# Swaps in a minibinder against a colicin immunity protein

The starting design was a helical minibinder of 77 residues that rested its first and fourth helices against the strands and loops of a colicin immunity protein from Gammaproteobacteria.

Target sequence: MSIDKLRVYTNPNEFFTLGGSVIMKLTPQAAIGVCEIATNKNLVISRIEGFIWHCNTGKFEARLDAIWDGLVNPGNDLEKVEKNNKEAIENIKEDEKNGHNVFIITIAKKR

Starting binder: PSKKEMAEKAMESANEVARKNPDPSLSADQVKEIFAALGDPELGNKLAEEAYQLVKNVDPSFEILRLLRHQILKVLQ

This is the structural model for those sequences.
């Protein structure tokens, strides 16, 4: 199976089974779930991109303050990974309060 | 105007162009319009040229807006 780029995914497990980094659109709750699962897998969230989808018009809106950058090279420091990914979750929750309802998550590449 | 104010005007223009445009792709003139909103012709022309190379063959309007935001954020670097 391949990722449907037009679909907004609700199941965070599909992010990992389909290789969602950089590509998969996620609901806020699915994005939070991805961050939680990433911590359990010792994977680092390096970027979160938020968008506002206006169902009335079928158009997306992007705002400059909805880009969050995390760590890229934490090594094997589990505490840094956990702290980073908790900050990622806080960012998603704050952006959701500001109307953001679609998220793209990037997992840091090893090396 | 501050760099933040310049970037915000360009982002507003990008959202407006995307909202009004029925075509899934942007023309070079539309990209130039977005970056002209910066108010700095030298920087705006440079960023618009780079942005157009990134978006000229990109179909989904979502991906175009995503790429434009990243290009506009360079103003703040």
């Amino acid at each position: 199976m391949s990722i449907d780029k037009l679909r907004v995914y609700t199941n965070p497990n599909e992010f990992f089974t389909l290789g969602g980094s950089v590509i998969m659109k996620l609901t806020p709750q699915a994005a939070i779930g991805v961050c939680e699962i990433a911590t359990n897998k010792n994977l680092v969230i390096s970027r979160i991109e938020g968008f506002i989808w206006h169902c009335n018009t079928g158009k997306f809106e992007a705002r400059l303050d909805a880009i969050w950058d995390g760590l890229v090279n934490p090594g094997n420091d589990l505490e840094k990974v956990e702290k980073n990914n908790k900050e990622a979750i806080e960012n998603i929750k704050e952006d959701e309060k500001n109307g953001h309802n679609v998220f793209i998550i990037t997992i840091a590449k090893k090396r | 105007p501050s760099k933040k104010e310049m970037a915000e005007k360009a982002m507003e223009s990008a959202n407006e162009v995307a909202r009004k445009n029925p075509d899934p792709s942007l023309s070079a003139d539309q990209v130039k319009e977005i970056f002209a909103a910066l108010g700095d012709p030298e920087l705006g022309n440079k960023l618009a040229e780079e942005a157009y190379q990134l978006v000229k063959n990109v179909d989904p309007s979502f991906e175009i807006l995503r790429l434009l935001r990243h290009q506009i954020l360079k103003v703040l670097q």

On binder helix 1, Glu8 and Met11 lay against target Leu64, while Asn15 hydrogen-bonded to the backbone of target Ala62. On helix 4, Phe62 sat among target Lys25, Phe51, Phe60 and Ile104, Arg66 formed a salt bridge with target Glu49, and Arg69 hydrogen-bonded to the target backbone. Further along, Ile72 and Leu73 also covered target Leu64.

All structures and outcomes here are model predictions, with no experimental testing behind them. Each round altered the current lead, initially the starting design, and was judged against it. Swaps always refer to binder residues.

## Round 1: N15S + R69Q

Given N15S + R69Q, the model expected greatly diminished binding, and the pair was dropped. Asn15 had bonded to the backbone of target Ala62, and Arg69 to that of target Gly50 and Arg63. Shorter side chains might not have reached these partners, but the variant could not be placed reliably, and neither swap could be blamed alone.

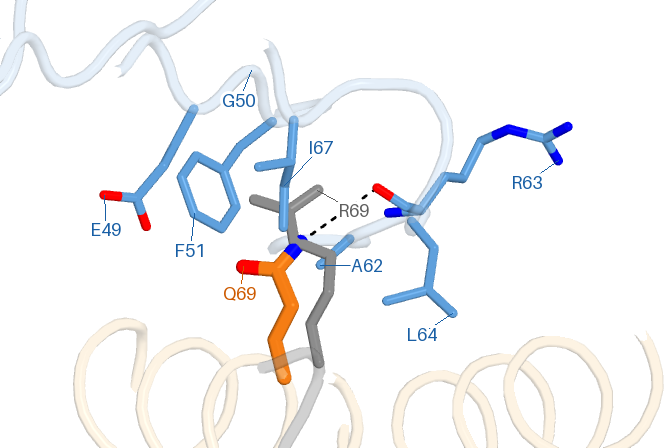
R69Q near target Gly50, Phe51 and Arg63, with the old side chain in gray, the new one in orange and target residues in blue. Dashes in these pictures mark polar contacts in a single prediction; the text goes by what most predictions agree on, which may be fewer bonds.

## Round 2: R66Y

Against the current lead, the R66Y variant was predicted to bind tighter, and it took over. Arg66 on helix 4 had paired with target Glu49 and bonded to the backbone of target Val22. Tyrosine gave up both links, lying against Glu49 and keeping the contacts with target Phe51 and Ile104. An aromatic ring plausibly suited this partly hydrophobic surface, even though binder His70 and Leu73 lost some packing.

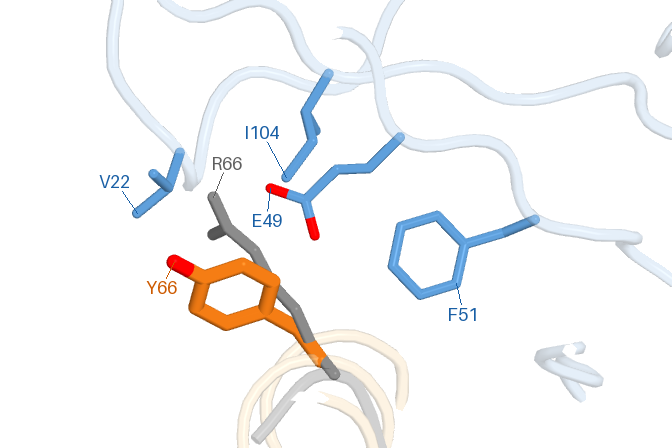
R66Y with target Val22, Glu49, Phe51 and Ile104.

## Round 3: N15T

N15T made predicted binding much weaker and was discarded. Like asparagine, threonine touched target Glu61 and bonded to the Ala62 backbone. Elsewhere, binder Asn21 lost its backbone hydrogen bond to target Lys59, while Leu73 regained target Ile67. Threonine's branched side chain may have sat poorly in helix 1, as the contacts hardly explained so large a drop.

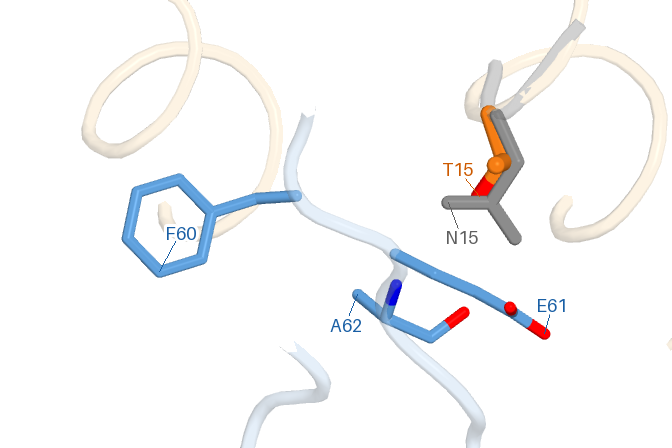
N15T beside target Phe60, Glu61 and Ala62.

## Round 4: A7Q

With A7Q, the model expected sharply diminished binding, so alanine stayed. Ala7 on helix 1 had only grazed target Leu64, and the variant had no dependable pose. A longer side chain may have crowded this spot, though that could only be inferred.

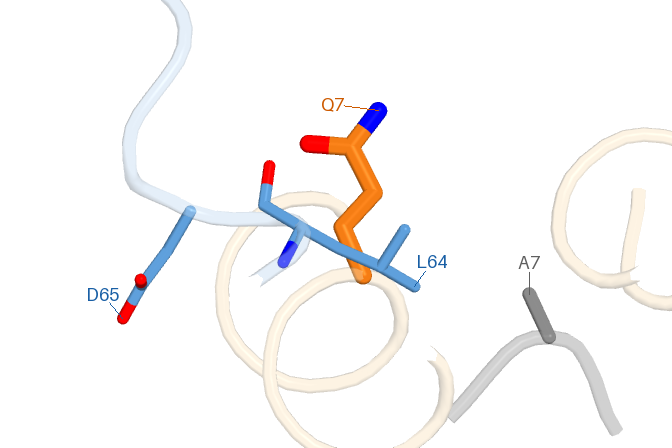
A7Q near target Leu64 and Asp65, with the variant laid onto the earlier design's pose.

## Round 5: N21P

The N21P variant was predicted to bind far more weakly than the current lead and was set aside. Asn21, in a binder loop, had made a backbone hydrogen bond to target Lys59, whereas proline held no lasting contact. Proline lacks a backbone NH and restricts loop shape, either of which could have mattered. New contacts from binder Ser61, Leu65 and His70 did not compensate.

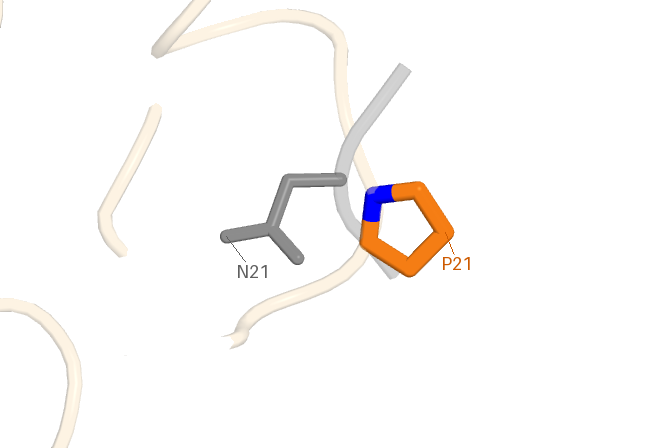
N21P, with no target residue close enough to be drawn.

## Round 6: F62E

F62E weakened predicted binding and was not kept. Phe62 on helix 4 had nestled among target Lys25, Phe51, Phe60 and Ile104, but glutamate merely brushed target Lys5. Burying a negative charge in that largely hydrophobic pocket was probably too costly.

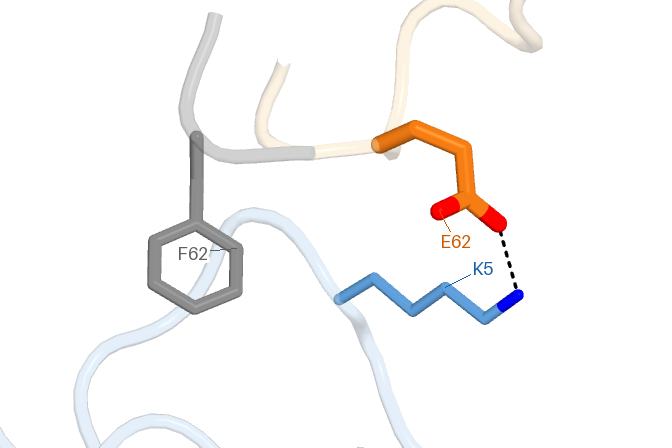
F62E and target Lys5, with the old binder laid onto the new pose.

## Round 7: A18M

Given A18M, the model expected improved binding, and the swap joined R66Y in the current lead. Both alanine and methionine at this helix 1 position scarcely reached target Lys59. The contact gained was elsewhere, between binder Leu65 and target Ala62. Methionine may have adjusted how the binder's helices sat, but its own contacts did not explain the gain.

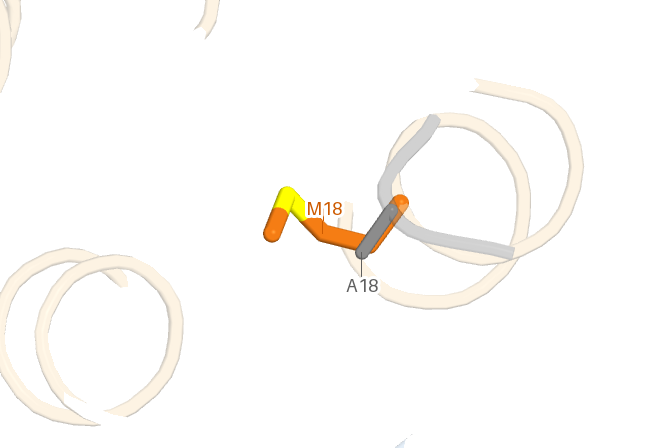
A18M, with no target residue near enough to appear.

## Round 8: H70V

Compared with the current lead, the H70V variant bound more weakly in the model and was rejected. His70 on helix 4 had hydrogen-bonded to target Glu49. Valine, short and nonpolar, could not make that bond and found no steady partner, which likely contributed to the decline. Binder Glu8 also came away from target Leu64.

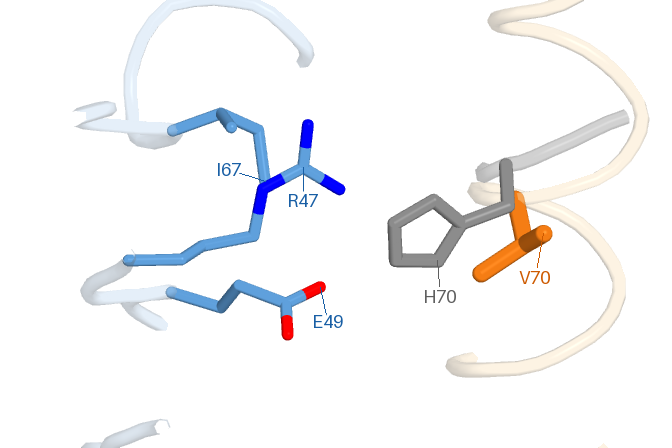
H70V with target Arg47, Glu49 and Ile67.

## Round 9: M11W

M11W made predicted binding far weaker, and methionine was retained. Met11 on helix 1 had fitted against target Ala62 and Leu64. With tryptophan, the model found no convincing placement for the binder. A broad, rigid ring may have been unable to fit where a flexible chain had lain.

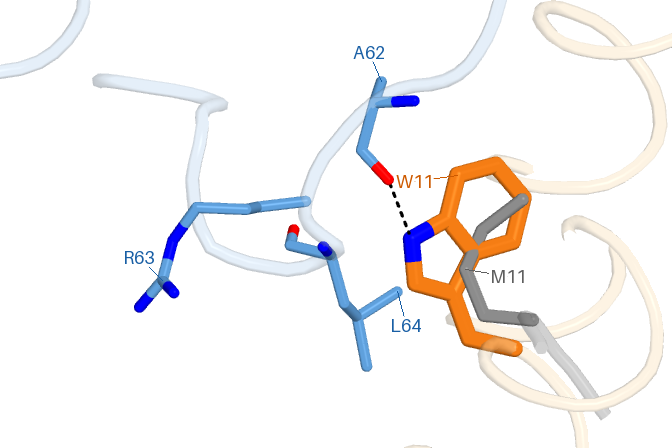
M11W beside target Ala62, Arg63 and Leu64.

## Round 10: F62K + R69M

For F62K + R69M, the model expected heavily diminished binding, and both swaps were dropped. Lysine put a charge where Phe62 had met the target's Phe51 and Phe60 rings. Methionine could not reproduce Arg69's hydrogen bonds to the target backbone. Either could have hurt, but no trustworthy pose emerged and their effects were not separated.

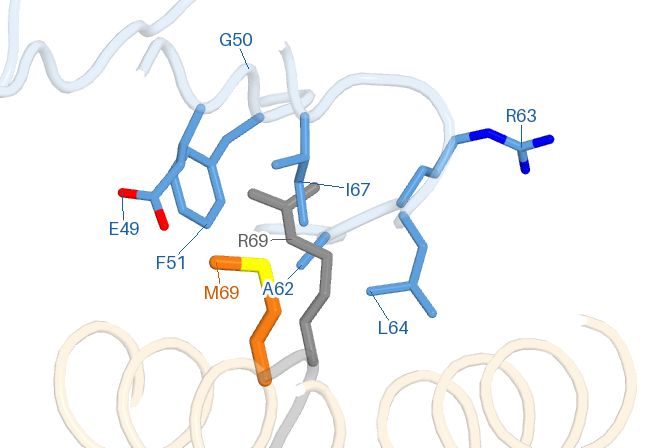
R69M with nearby target residues, including Gly50, Phe51, Arg63 and Leu64.

## Round 11: F62I

The F62I variant was computed to bind more weakly than the current lead and went no further. Isoleucine still touched target Lys25, Phe51 and Phe60 but no longer reached Ile104. Binder Leu65 lost target Ala62, although Arg69 gained a salt bridge with target Glu49. Hydrophobicity alone seemed insufficient, perhaps because this pocket needed a side chain with more reach.

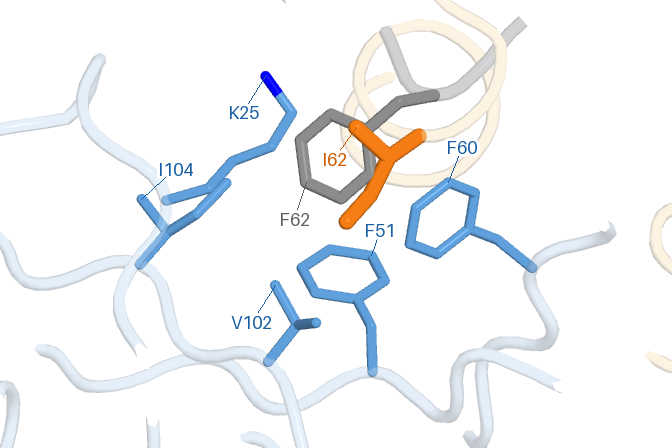
F62I among target Lys25, Phe51, Phe60, Val102 and Ile104.

## Round 12: P60W + R69V

P60W + R69V left predicted binding about the same, so the current lead stood. Valine lost Arg69's bonds to the target backbone and only skimmed target Phe51, Ala62 and Ile67. In the loop before helix 4, tryptophan kept proline's contact with target Leu6 and added target Phe60. Binder Met11, Leu65 and Tyr66 gained contacts, while Tyr66 lost target Glu49 and Leu73 lost target Leu64. New packing may have offset the missing bonds, but neither swap was tried alone.

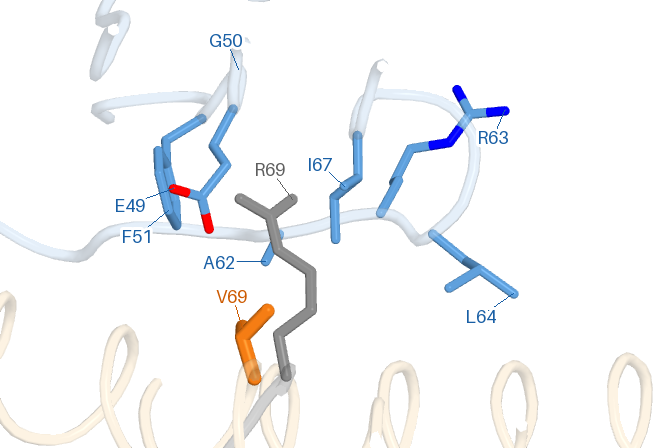
R69V with surrounding target residues, including Phe51, Ala62 and Ile67.

## Round 13: N15Q

Given N15Q, the model expected diminished binding, and asparagine stayed. Glutamine preserved both the packing on target Glu61 and the bond to the Ala62 backbone, so the contacts offered no explanation. Since threonine had also kept that bond and fared poorly, the exact length and shape of asparagine may have mattered.

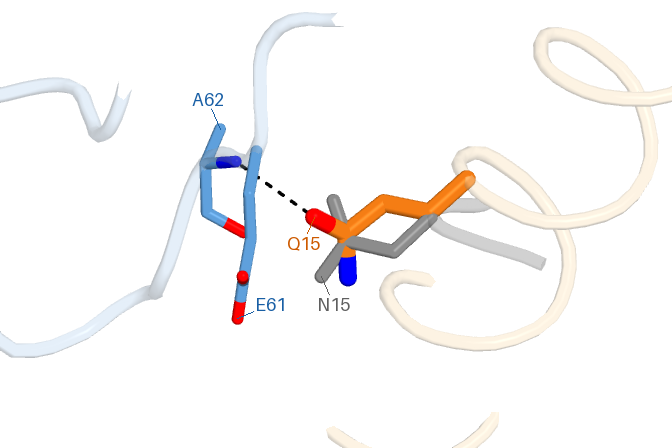
N15Q next to target Glu61 and Ala62.

## Round 14: F62Q

The F62Q variant and the current lead were predicted to bind about equally, and the swap was not adopted. Glutamine touched target Lys25, Phe51, Phe60 and Ile104, just as phenylalanine had. Binder Arg69 also gained a salt bridge to target Glu49, and His70 packed against that same residue. Being uncharged, unlike glutamate, and longer than isoleucine may have let glutamine stand in for the ring.

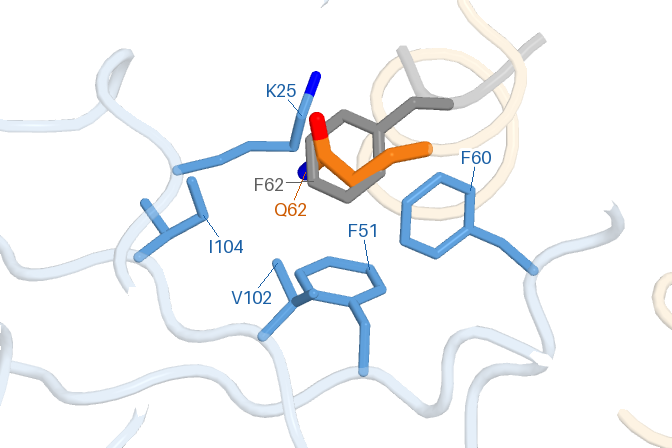
F62Q among target Lys25, Phe51, Phe60, Val102 and Ile104.

## Round 15: N15I + Y66I

N15I + Y66I made predicted binding much weaker, and neither was kept. Ile15 touched target Glu61 and Ala62 but could not supply asparagine's hydrogen bond. Ile66 lay on target Phe51 and Ile104, where tyrosine had been touching Glu49 and Phe51. Binder Glu8 and Asn21 also lost their holds on the target. The result fitted the earlier sensitivity at position 15, although the share due to Y66I remained unknown.

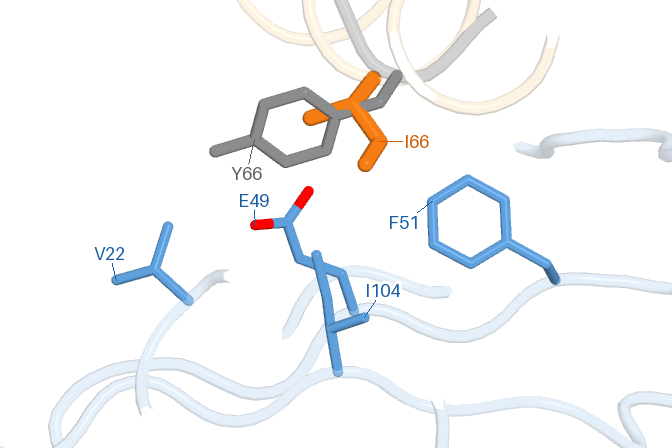
Y66I with target Val22, Glu49, Phe51 and Ile104.

## Round 16: A7L + M18L

With A7L + M18L, the model expected diminished binding, and the pair was discarded. Like the residues they replaced, Leu7 and Leu18 made only glancing contact with target Leu64 and Lys59, respectively. Binder Glu8 slipped off target Leu64, and binder Glu63 lost a salt bridge with target Lys5. Helix 1 may have shifted, though either swap could have been responsible.

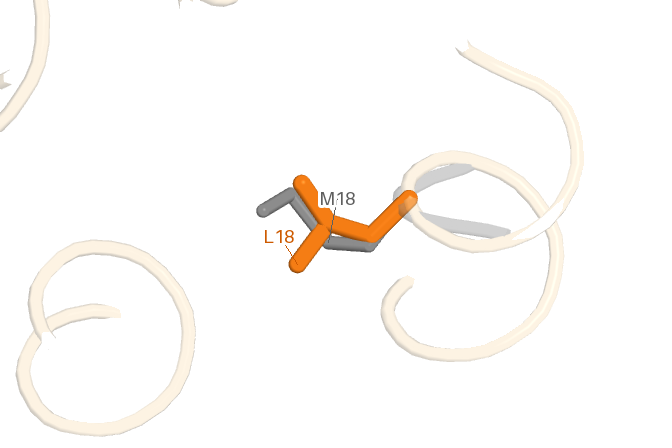
M18L, with no target residue within drawing range.

## Round 17: P60D + S61D

The P60D + S61D variant was predicted to bind tighter than the current lead and replaced it. Loop residue Pro60 had touched target Leu6, whereas Asp60 lay against target Lys5. Ser61 had lacked a steady partner, and Asp61 just reached target Gly58 and Phe60. Binder Tyr66 also regained target Ile104. Negative charge could have suited both the nearby lysine and the start of helix 4, where aspartate is often stabilizing, but the credit belonged to the pair.

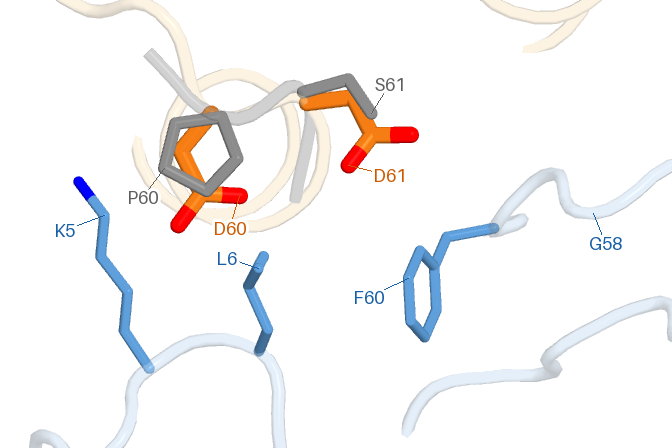
P60D + S61D with target Lys5, Leu6, Gly58 and Phe60.

## Round 18: A7F + M11Q

A7F + M11Q made predicted binding far weaker and was dropped. Phe7 packed against target Leu64, which alanine had scarcely touched, while Gln11 kept target Ala62 but lost methionine's contact with Leu64. Binder Arg69, Ile72 and Leu73 all lost Leu64 too. The ring may have displaced them, or the polar glutamine may have loosened this hydrophobic cluster.

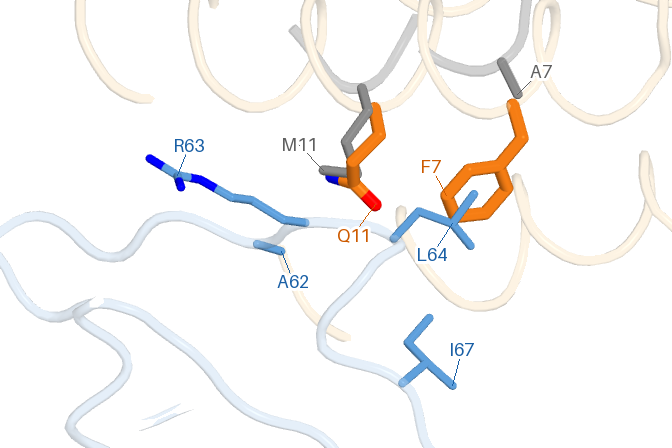
A7F + M11Q near target Ala62, Arg63, Leu64 and Ile67.

## The final design

The best design overall came from round 17 and carried A18M + P60D + S61D + R66Y. It was predicted to bind far better than the starting design, with a confidently modelled interface.

Final binder: PSKKEMAEKAMESANEVMRKNPDPSLSADQVKEIFAALGDPELGNKLAEEAYQLVKNVDDDFEILYLLRHQILKVLQ

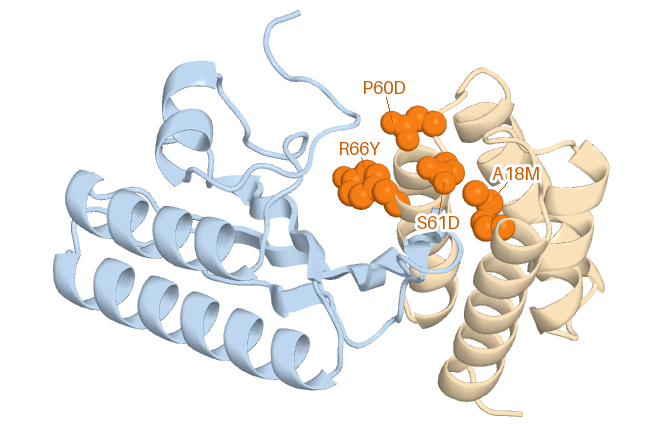
The whole final complex, with the target in pale blue, the binder in pale orange and the side chains that differ from the start as orange spheres.

## What the target wants from a binder

The predictions favored hydrophobic cover for target Leu64, supplied by binder Met11, Ile72 and Leu73, with Leu65 lying along target Phe60 to Ala62. Space there seemed limited, since tryptophan at binder position 11 and every variant that enlarged Ala7 fared worse.

Around target Phe51 and Ile104, they favored tyrosine over arginine at binder position 66 and an uncharged side chain with enough reach at 62. Phenylalanine and glutamine were comparable there, while isoleucine and charged residues looked best avoided.

Among the polar contacts, the model preferred binder Asn15 against the target Ala62 backbone, His70 facing target Glu49, and Asn21 rather than proline near target Lys59. Arg69 remained a sensible partner for the target backbone, although one paired variant did about as well without it.

At the margins, the predictions favored methionine at binder position 18, for unclear reasons, and the aspartate pair at 60 and 61 near target Lys5, which also formed a salt bridge with binder Asp59 in the final design.